# Designing an antibody Fv against a sigma factor domain

The target is an RNA polymerase sigma factor 70 region 4 type 2 domain-containing protein from Mycobacteriaceae.

Target sequence: MVPSGGADQVKGALTQLSGRYRAMIYRSYYLGWTTAQIAADLGIDDDTVKGELHDALCALRAGLRSGAAQA

Starting heavy chain (HC) and light chain (LC), each numbered sequentially: VH: QVQLVQSGAEVAKPGTSVKLSCKASGYTFTYYAMQWVKQRPGQGLEWIGTIYPGDGNTGYAQKFQGKATLTADKSSKTVYMHLSSLASEDSAVYYCARDDFDADDAMAYWGQGTSVTVSS VL: DIVMTQSHLSMSTSLGDPVSITCKASQDIINLLAWYQQKPGQSPRRLIYSASKRDIGVPDRFTGSGAGTDFTFTISSVQAEDLAVYYCQQYESDTLTFGGGTKLEIK

Co-folded model of the target and the binder:
Amino acid sequence: MVPSGGADQVKGALTQLSGRYRAMIYRSYYLGWTTAQIAADLGIDDDTVKGELHDALCALRAGLRSGAAQA
Amino acid sequence: QVQLVQSGAEVAKPGTSVKLSCKASGYTFTYYAMQWVKQRPGQGLEWIGTIYPGDGNTGYAQKFQGKATLTADKSSKTVYMHLSSLASEDSAVYYCARDDFDADDAMAYWGQGTSVTVSS
Amino acid sequence: DIVMTQSHLSMSTSLGDPVSITCKASQDIINLLAWYQQKPGQSPRRLIYSASKRDIGVPDRFTGSGAGTDFTFTISSVQAEDLAVYYCQQYESDTLTFGGGTKLEIK
């Protein structure tokens, strides 16, 4: 099984996301912010952040799977 | 300390191609996307596309699909842009720019630009 | 693609006066907007990101505001070295787009 979590592959997959999805993932996982903190920083409500963060993570995982398959 | 050094000016005939380069230094080359931007004389900025050198993934603006091709060479820390089927509207300055990952991916660092002149 | 509109192609002002440059997005981009300065003969320089956050080394006279679709870039007291074209740029989408630019001229 090819490791999918390499730093280069994760950053590559992040680059292929919209800025909105990347902003949420970056703040959540690299900065360790709560959804409420992300919501305040982006100027959107907390429930929207929760839903969009989930969608962003799904998109990231799909990009990592596609990149591994292409290798 | 981050530097993007672009290749020299190009003069080319219509219908030919050119390959521009952008050599990166002062950071981990594979950790950041590289953007390419076009500016025709006296006009504004146009985004061409993005390459991530870590895995070679690319994305292009629709109008540059088939016109521009981005590649990267990890060993030389250099991104290349190939422009095909050159026409007068391709005469422009072309910039490479790197995002600042922790500042929301806006283009923080810019190369000096490469002038391309397409003349018959 | 998200269209970024800067309604003024040029603006003329006097040293020491304030000036504001506007930018409108064709759809909601939250605060994912940057402002760039391009002086004659130079590469663009990012001044503002996240609509209102200054880059390190950018003087306090440069500010940004707005969210959603309407954004403003302000120079509180224009200096001679501020002669440039100013561009907004959204990065909410994976297809990046710039405004058309606003040229600031100093009387």

All structures and outcomes here are computed predictions, untested by experiment.

## CDR-L3 and the target around Gly19

Q: What does LC S93D, in CDR-L3, do to the starting design?

A: It is predicted to strengthen binding. LC Ser93 only grazes target Ser18 and Gly19, whereas aspartate makes a backbone-to-backbone hydrogen bond with Gly19, perhaps because the loop sits differently. Although HC Asn57 loses its packing against target Gln16, and HC Asp102 against target Tyr26, this candidate becomes the incumbent, the design on which further changes are made.

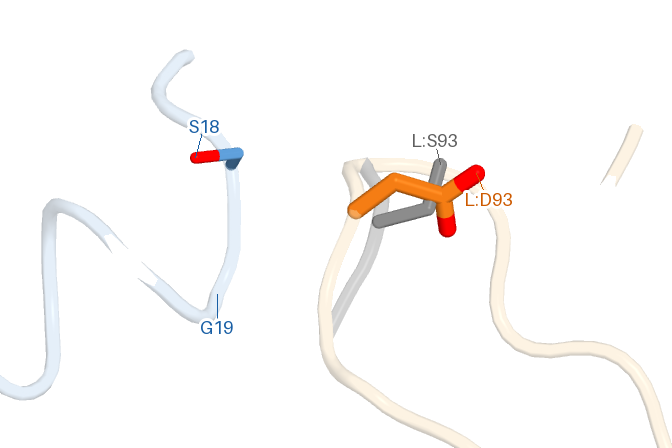
LC S93D beside target Ser18 and Gly19, with the old side chain gray, the new one orange and target residues blue. Each close-up shows one of several predicted models, with close polar atoms joined by dashes; the text goes by what most predictions agree on, which may be fewer bonds.

Q: How does a candidate combining HC Y31S and LC E92D fare?

A: Computed binding goes up, and both changes are kept. HC position 31, in CDR-H1, skims target Lys11 either way. The shorter LC Asp92 retains glutamate's backbone hydrogen bonds to target Gly19 and Arg20, plus its packing and salt bridge with Arg20. LC Asp28 gains a backbone hydrogen bond to that arginine, while LC Asp93 loses its bond to Gly19. Neither change can be credited alone.

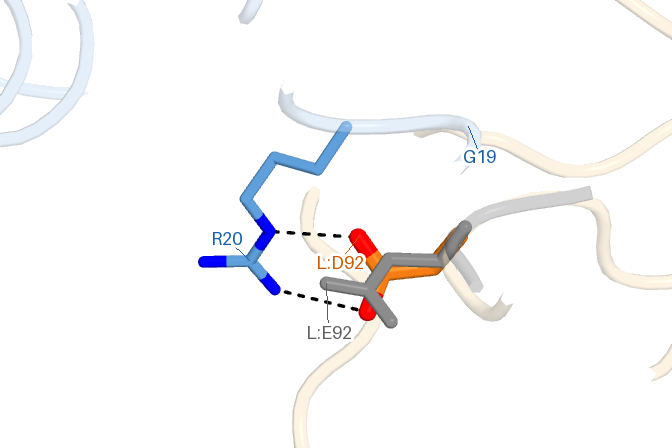
LC E92D with target Gly19 and Arg20.

Q: What if LC D92F puts an aromatic ring there?

A: The change is predicted to be severely damaging and is dropped. Phenylalanine cannot replace aspartate's salt bridge to target Arg20, a plausible cause, but the candidate yields no reliable bound structure to inspect.

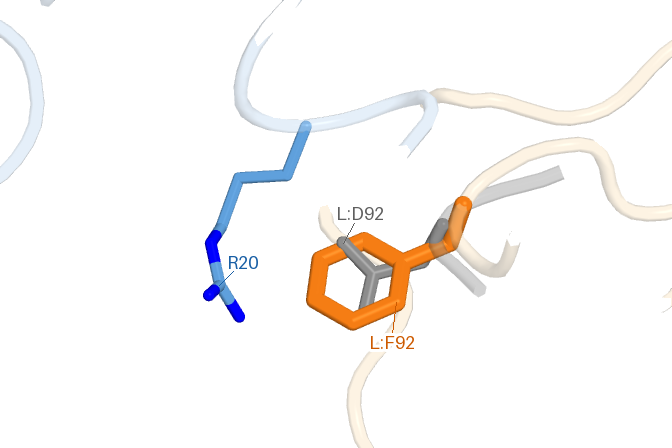
LC D92F with target Arg20.

Q: Further along the loop, what comes of LC D94S?

A: It is predicted to be advantageous and joins the incumbent. LC Asp94 lies at the fringe of target Leu17, Ser18 and Gly19, and serine is similarly peripheral, near Gln16, Leu17 and Ser18. These faint contacts do not explain the gain.

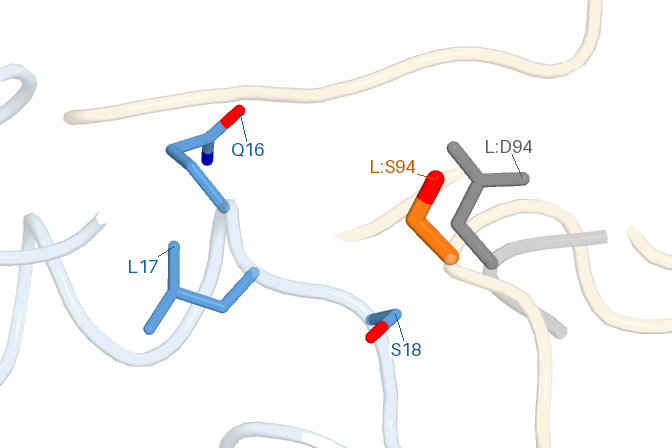
LC D94S with target Gln16, Leu17 and Ser18.

## CDR-H2, the third loops and the target from Asp8 to Ala23

Q: How does CDR-H2 respond to HC N57H?

A: Computed binding goes down, so asparagine stays. HC Asn57 hydrogen-bonds to the backbone of target Gly12 and rests against Gln16. Histidine lies against Gly12, Thr15 and Gln16 without that bond, suggesting that broader packing does not repay the loss of a well-placed amide.

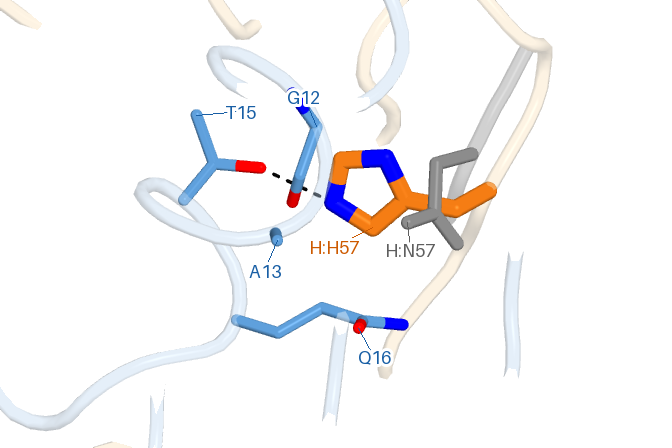
HC N57H with target Gly12, Ala13, Thr15 and Gln16.

Q: What happens when LC Y91F removes a hydroxyl from CDR-L3?

A: This is predicted to weaken binding, and the incumbent stands. Both rings make only glancing contact with target Gly19 and Arg20, so the interface offers no clear reason.

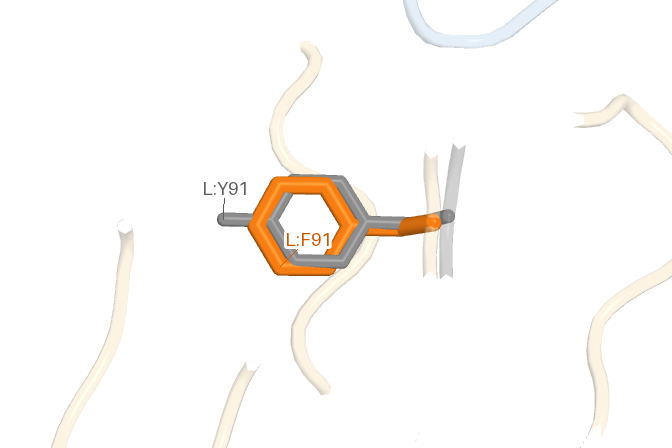
LC Y91F, with no target residue near enough to be drawn.

Q: What is the effect of HC G54S together with HC D55S?

A: The pair is predicted to be very harmful and is discarded. In the incumbent's CDR-H2, Gly54 just reaches target Asp8, and Asp55 brushes target Asp8, Gln9 and Gly12. The candidate cannot be placed on the target with confidence. Glycine may permit a turn that serine strains, but the changes are not tested separately.

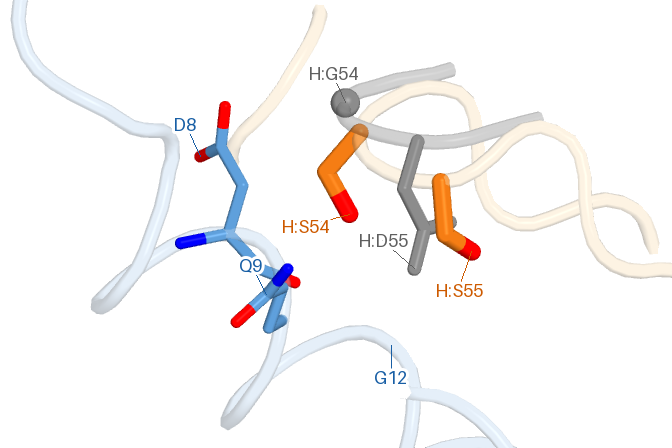
HC G54S and D55S, laid onto the earlier design's pose, with target Asp8, Gln9 and Gly12.

Q: And HC D105W in CDR-H3, paired with LC L32V in CDR-L1?

A: Computed binding goes down sharply, and neither is kept. Tryptophan contacts target Leu14, Thr15 and Arg22 but gives up aspartate's salt bridge to Arg22. LC Val32 meets target Gly19, where leucine met Arg20. LC Asp92 also trades its backbone bond to Arg20 for one to target Ser18, while HC Phe101 gains packing with target Tyr30. Disturbing either arginine could account for the loss.

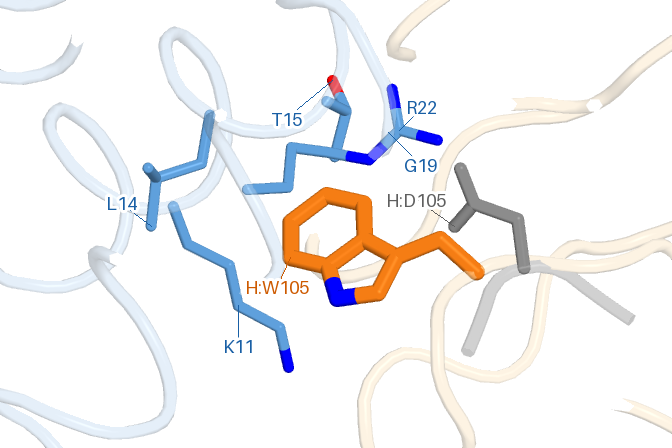
HC D105W with target Lys11, Leu14, Thr15, Gly19 and Arg22.

Q: What if LC Y91S takes away the ring at position 91?

A: Serine is predicted to be helpful and is carried forward. Like tyrosine, it hardly reaches target Gly19 and Arg20. Elsewhere, however, HC Phe101 gains packing with target Tyr30, LC Leu32 meets target Ala23, and LC Asp93 regains its backbone bond to Gly19. A small side chain may let the loops settle in a way neither tyrosine nor phenylalanine allows.

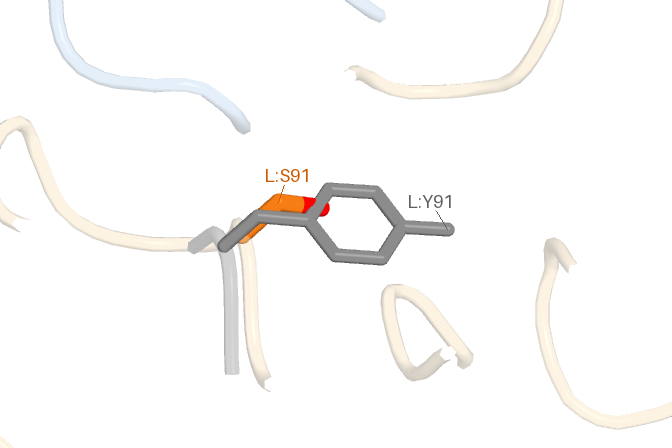
LC Y91S, with no target residue within drawing range.

## CDR-L1 and target Arg20, Leu42 and Ile44

Q: Does trimming a carbon with LC I30V matter?

A: The change is predicted to be tolerated, with no clear gain, so the incumbent keeps isoleucine. Both side chains nestle against target Arg20, Leu42 and Ile44, which fits the similar outcome.

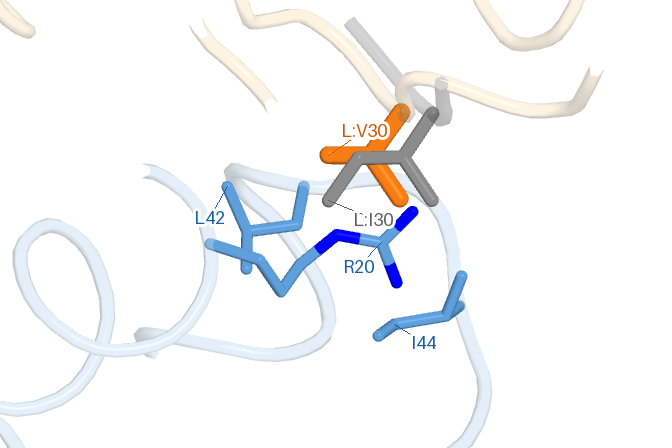
LC I30V with target Arg20, Leu42 and Ile44.

Q: What about moving a side-chain branch with LC L32I?

A: It is predicted to weaken binding, and leucine remains. LC Leu32 lies against target Arg20 and Ala23, but isoleucine keeps only Arg20. Branching nearer the backbone probably suits this surface less well.

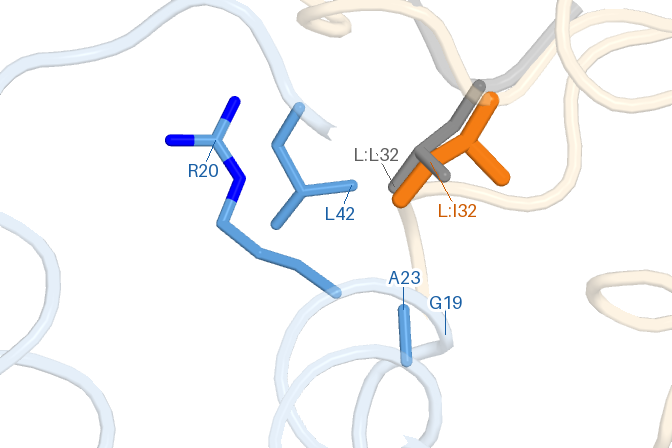
LC L32I with target Gly19, Arg20, Ala23 and Leu42.

Q: How do LC I29V and LC I30T fare together?

A: They are predicted to be damaging and are set aside. LC position 29 stays marginal to target Arg20, while LC Thr30 keeps target Arg20 and Leu42 but loses Ile44. Target Asp41 gains a hydrogen bond from LC Asn31 and loses its salt bridge with LC Lys53. Polar threonine may suit the hydrophobic patch poorly, though its effect is not isolated.

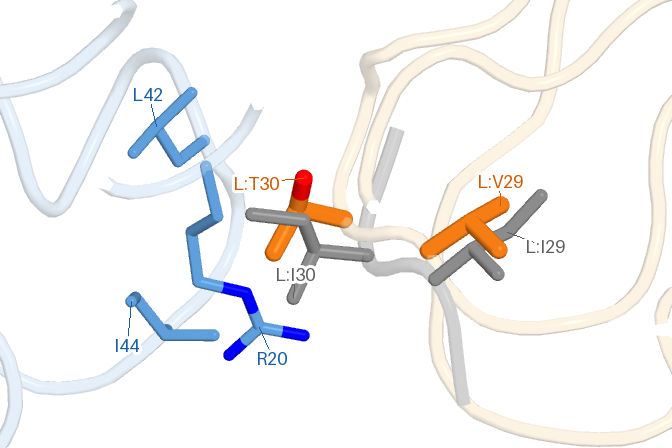
LC I29V and I30T with target Arg20, Leu42 and Ile44.

## The target's helices and the loops that face them

Q: What does a larger ring, HC F101W, do in CDR-H3?

A: Computed binding goes up, making this candidate the incumbent. Phenylalanine rests against target Tyr26 and Tyr30, whereas tryptophan spans Lys11, Leu14, Arg22 and Tyr26. Its broad ring plausibly covers more nonpolar surface across the two helices, outweighing the loss of Tyr30 and of LC Leu32's contact with target Ala23.

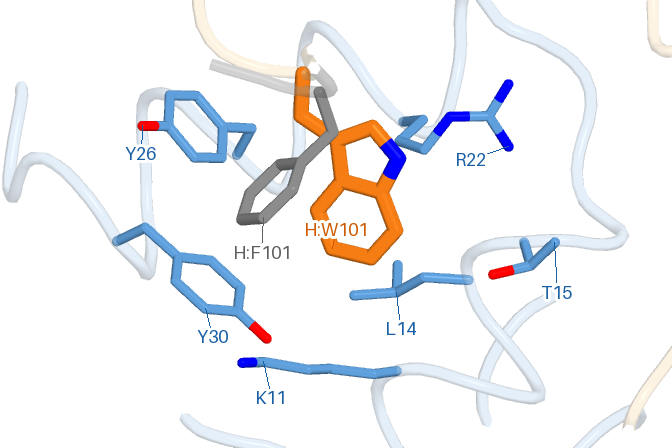
HC F101W with target Lys11, Leu14, Thr15, Arg22, Tyr26 and Tyr30.

Q: What follows from combining HC G54L with LC D92F?

A: The combination is predicted to be highly damaging and is not adopted. HC Leu54 presses against target Asp8, which glycine only skimmed, but HC Tyr52 loses its hydrogen bond to Asp8 and HC Asn57 its packing with target Gly12. LC Phe92 preserves aspartate's backbone bonds and packing but lacks the salt bridge to target Arg20, and LC Asp28 loses its bond to that residue. This agrees with D92F alone, leaving the share of G54L unknown.

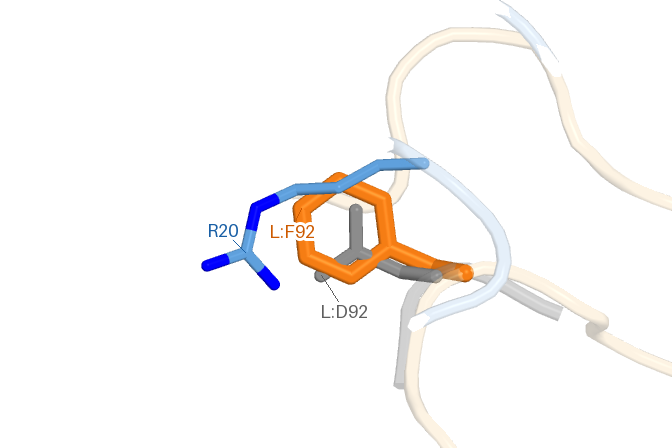
LC D92F beside target Arg20.

Q: With HC Trp101 in place, what does LC I30V do?

A: Here it is predicted to be harmful, so isoleucine stays. LC Ile30 contacts target Arg20, Leu42 and Ile44, while valine now holds only Arg20. The shorter side chain's reach seems to depend on the rest of the design.

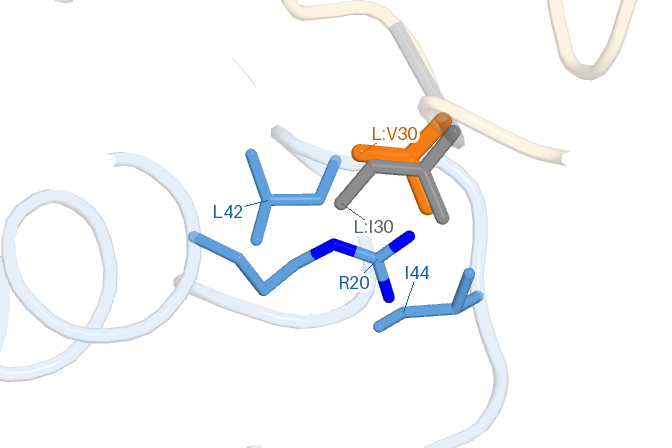
LC I30V beside target Arg20, Leu42 and Ile44.

Q: What if HC D55I makes a CDR-H2 position hydrophobic?

A: It is predicted to be harmless but no improvement, and the incumbent is unchanged. Isoleucine sits against target Asp8, Gln9 and Gly12, which aspartate only brushes. Closer contact with this largely polar stretch apparently adds little.

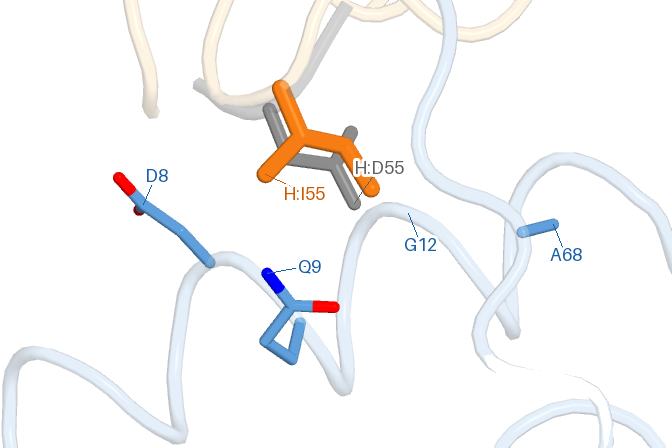
HC D55I with target Asp8, Gln9, Gly12 and Ala68.

## The whole interface

The best design carries HC Y31S and F101W with LC Y91S, E92D, S93D and D94S. It is predicted to bind far better than the starting design, and its interface is modelled with confidence.

Final sequences: VH: QVQLVQSGAEVAKPGTSVKLSCKASGYTFTSYAMQWVKQRPGQGLEWIGTIYPGDGNTGYAQKFQGKATLTADKSSKTVYMHLSSLASEDSAVYYCARDDWDADDAMAYWGQGTSVTVSS VL: DIVMTQSHLSMSTSLGDPVSITCKASQDIINLLAWYQQKPGQSPRRLIYSASKRDIGVPDRFTGSGAGTDFTFTISSVQAEDLAVYYCQQSDDSTLTFGGGTKLEIK

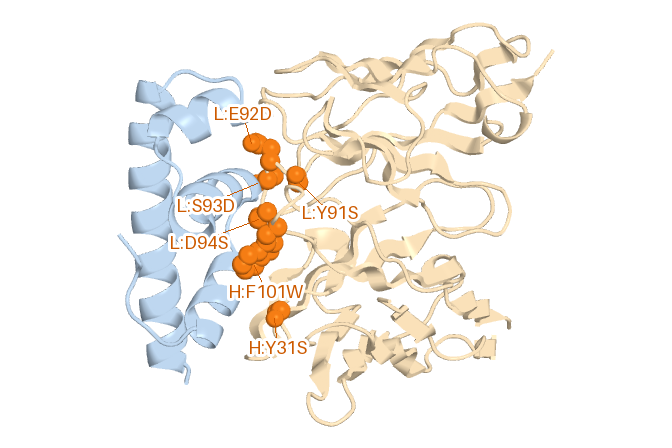
The final complex, with the target pale blue, the binder pale orange and side chains that differ from the start as orange spheres.

The predictions favor a binder that surrounds target Arg20, with an acid at LC 92, isoleucine at LC 30 extending to target Leu42 and Ile44, and leucine at LC 32. Nearby, they favor aspartate at LC 93 and serine at LC 91 and 94.

On the heavy chain, they favor tryptophan at 101 to span the helices and asparagine at 57 to bond with the backbone of target Gly12. The best model also pairs HC Asp104 and Asp105 with target Arg27 and Arg22, and lays HC Tyr52 along the target's Asp8 helix, though none of these binder residues is changed alone.

The predictions argue against phenylalanine at LC 91 or 92, shorter side chains at LC 30, isoleucine at LC 32 and histidine at HC 57. Replacing HC Gly54 or Asp105 also looks risky, although that evidence comes only from paired changes.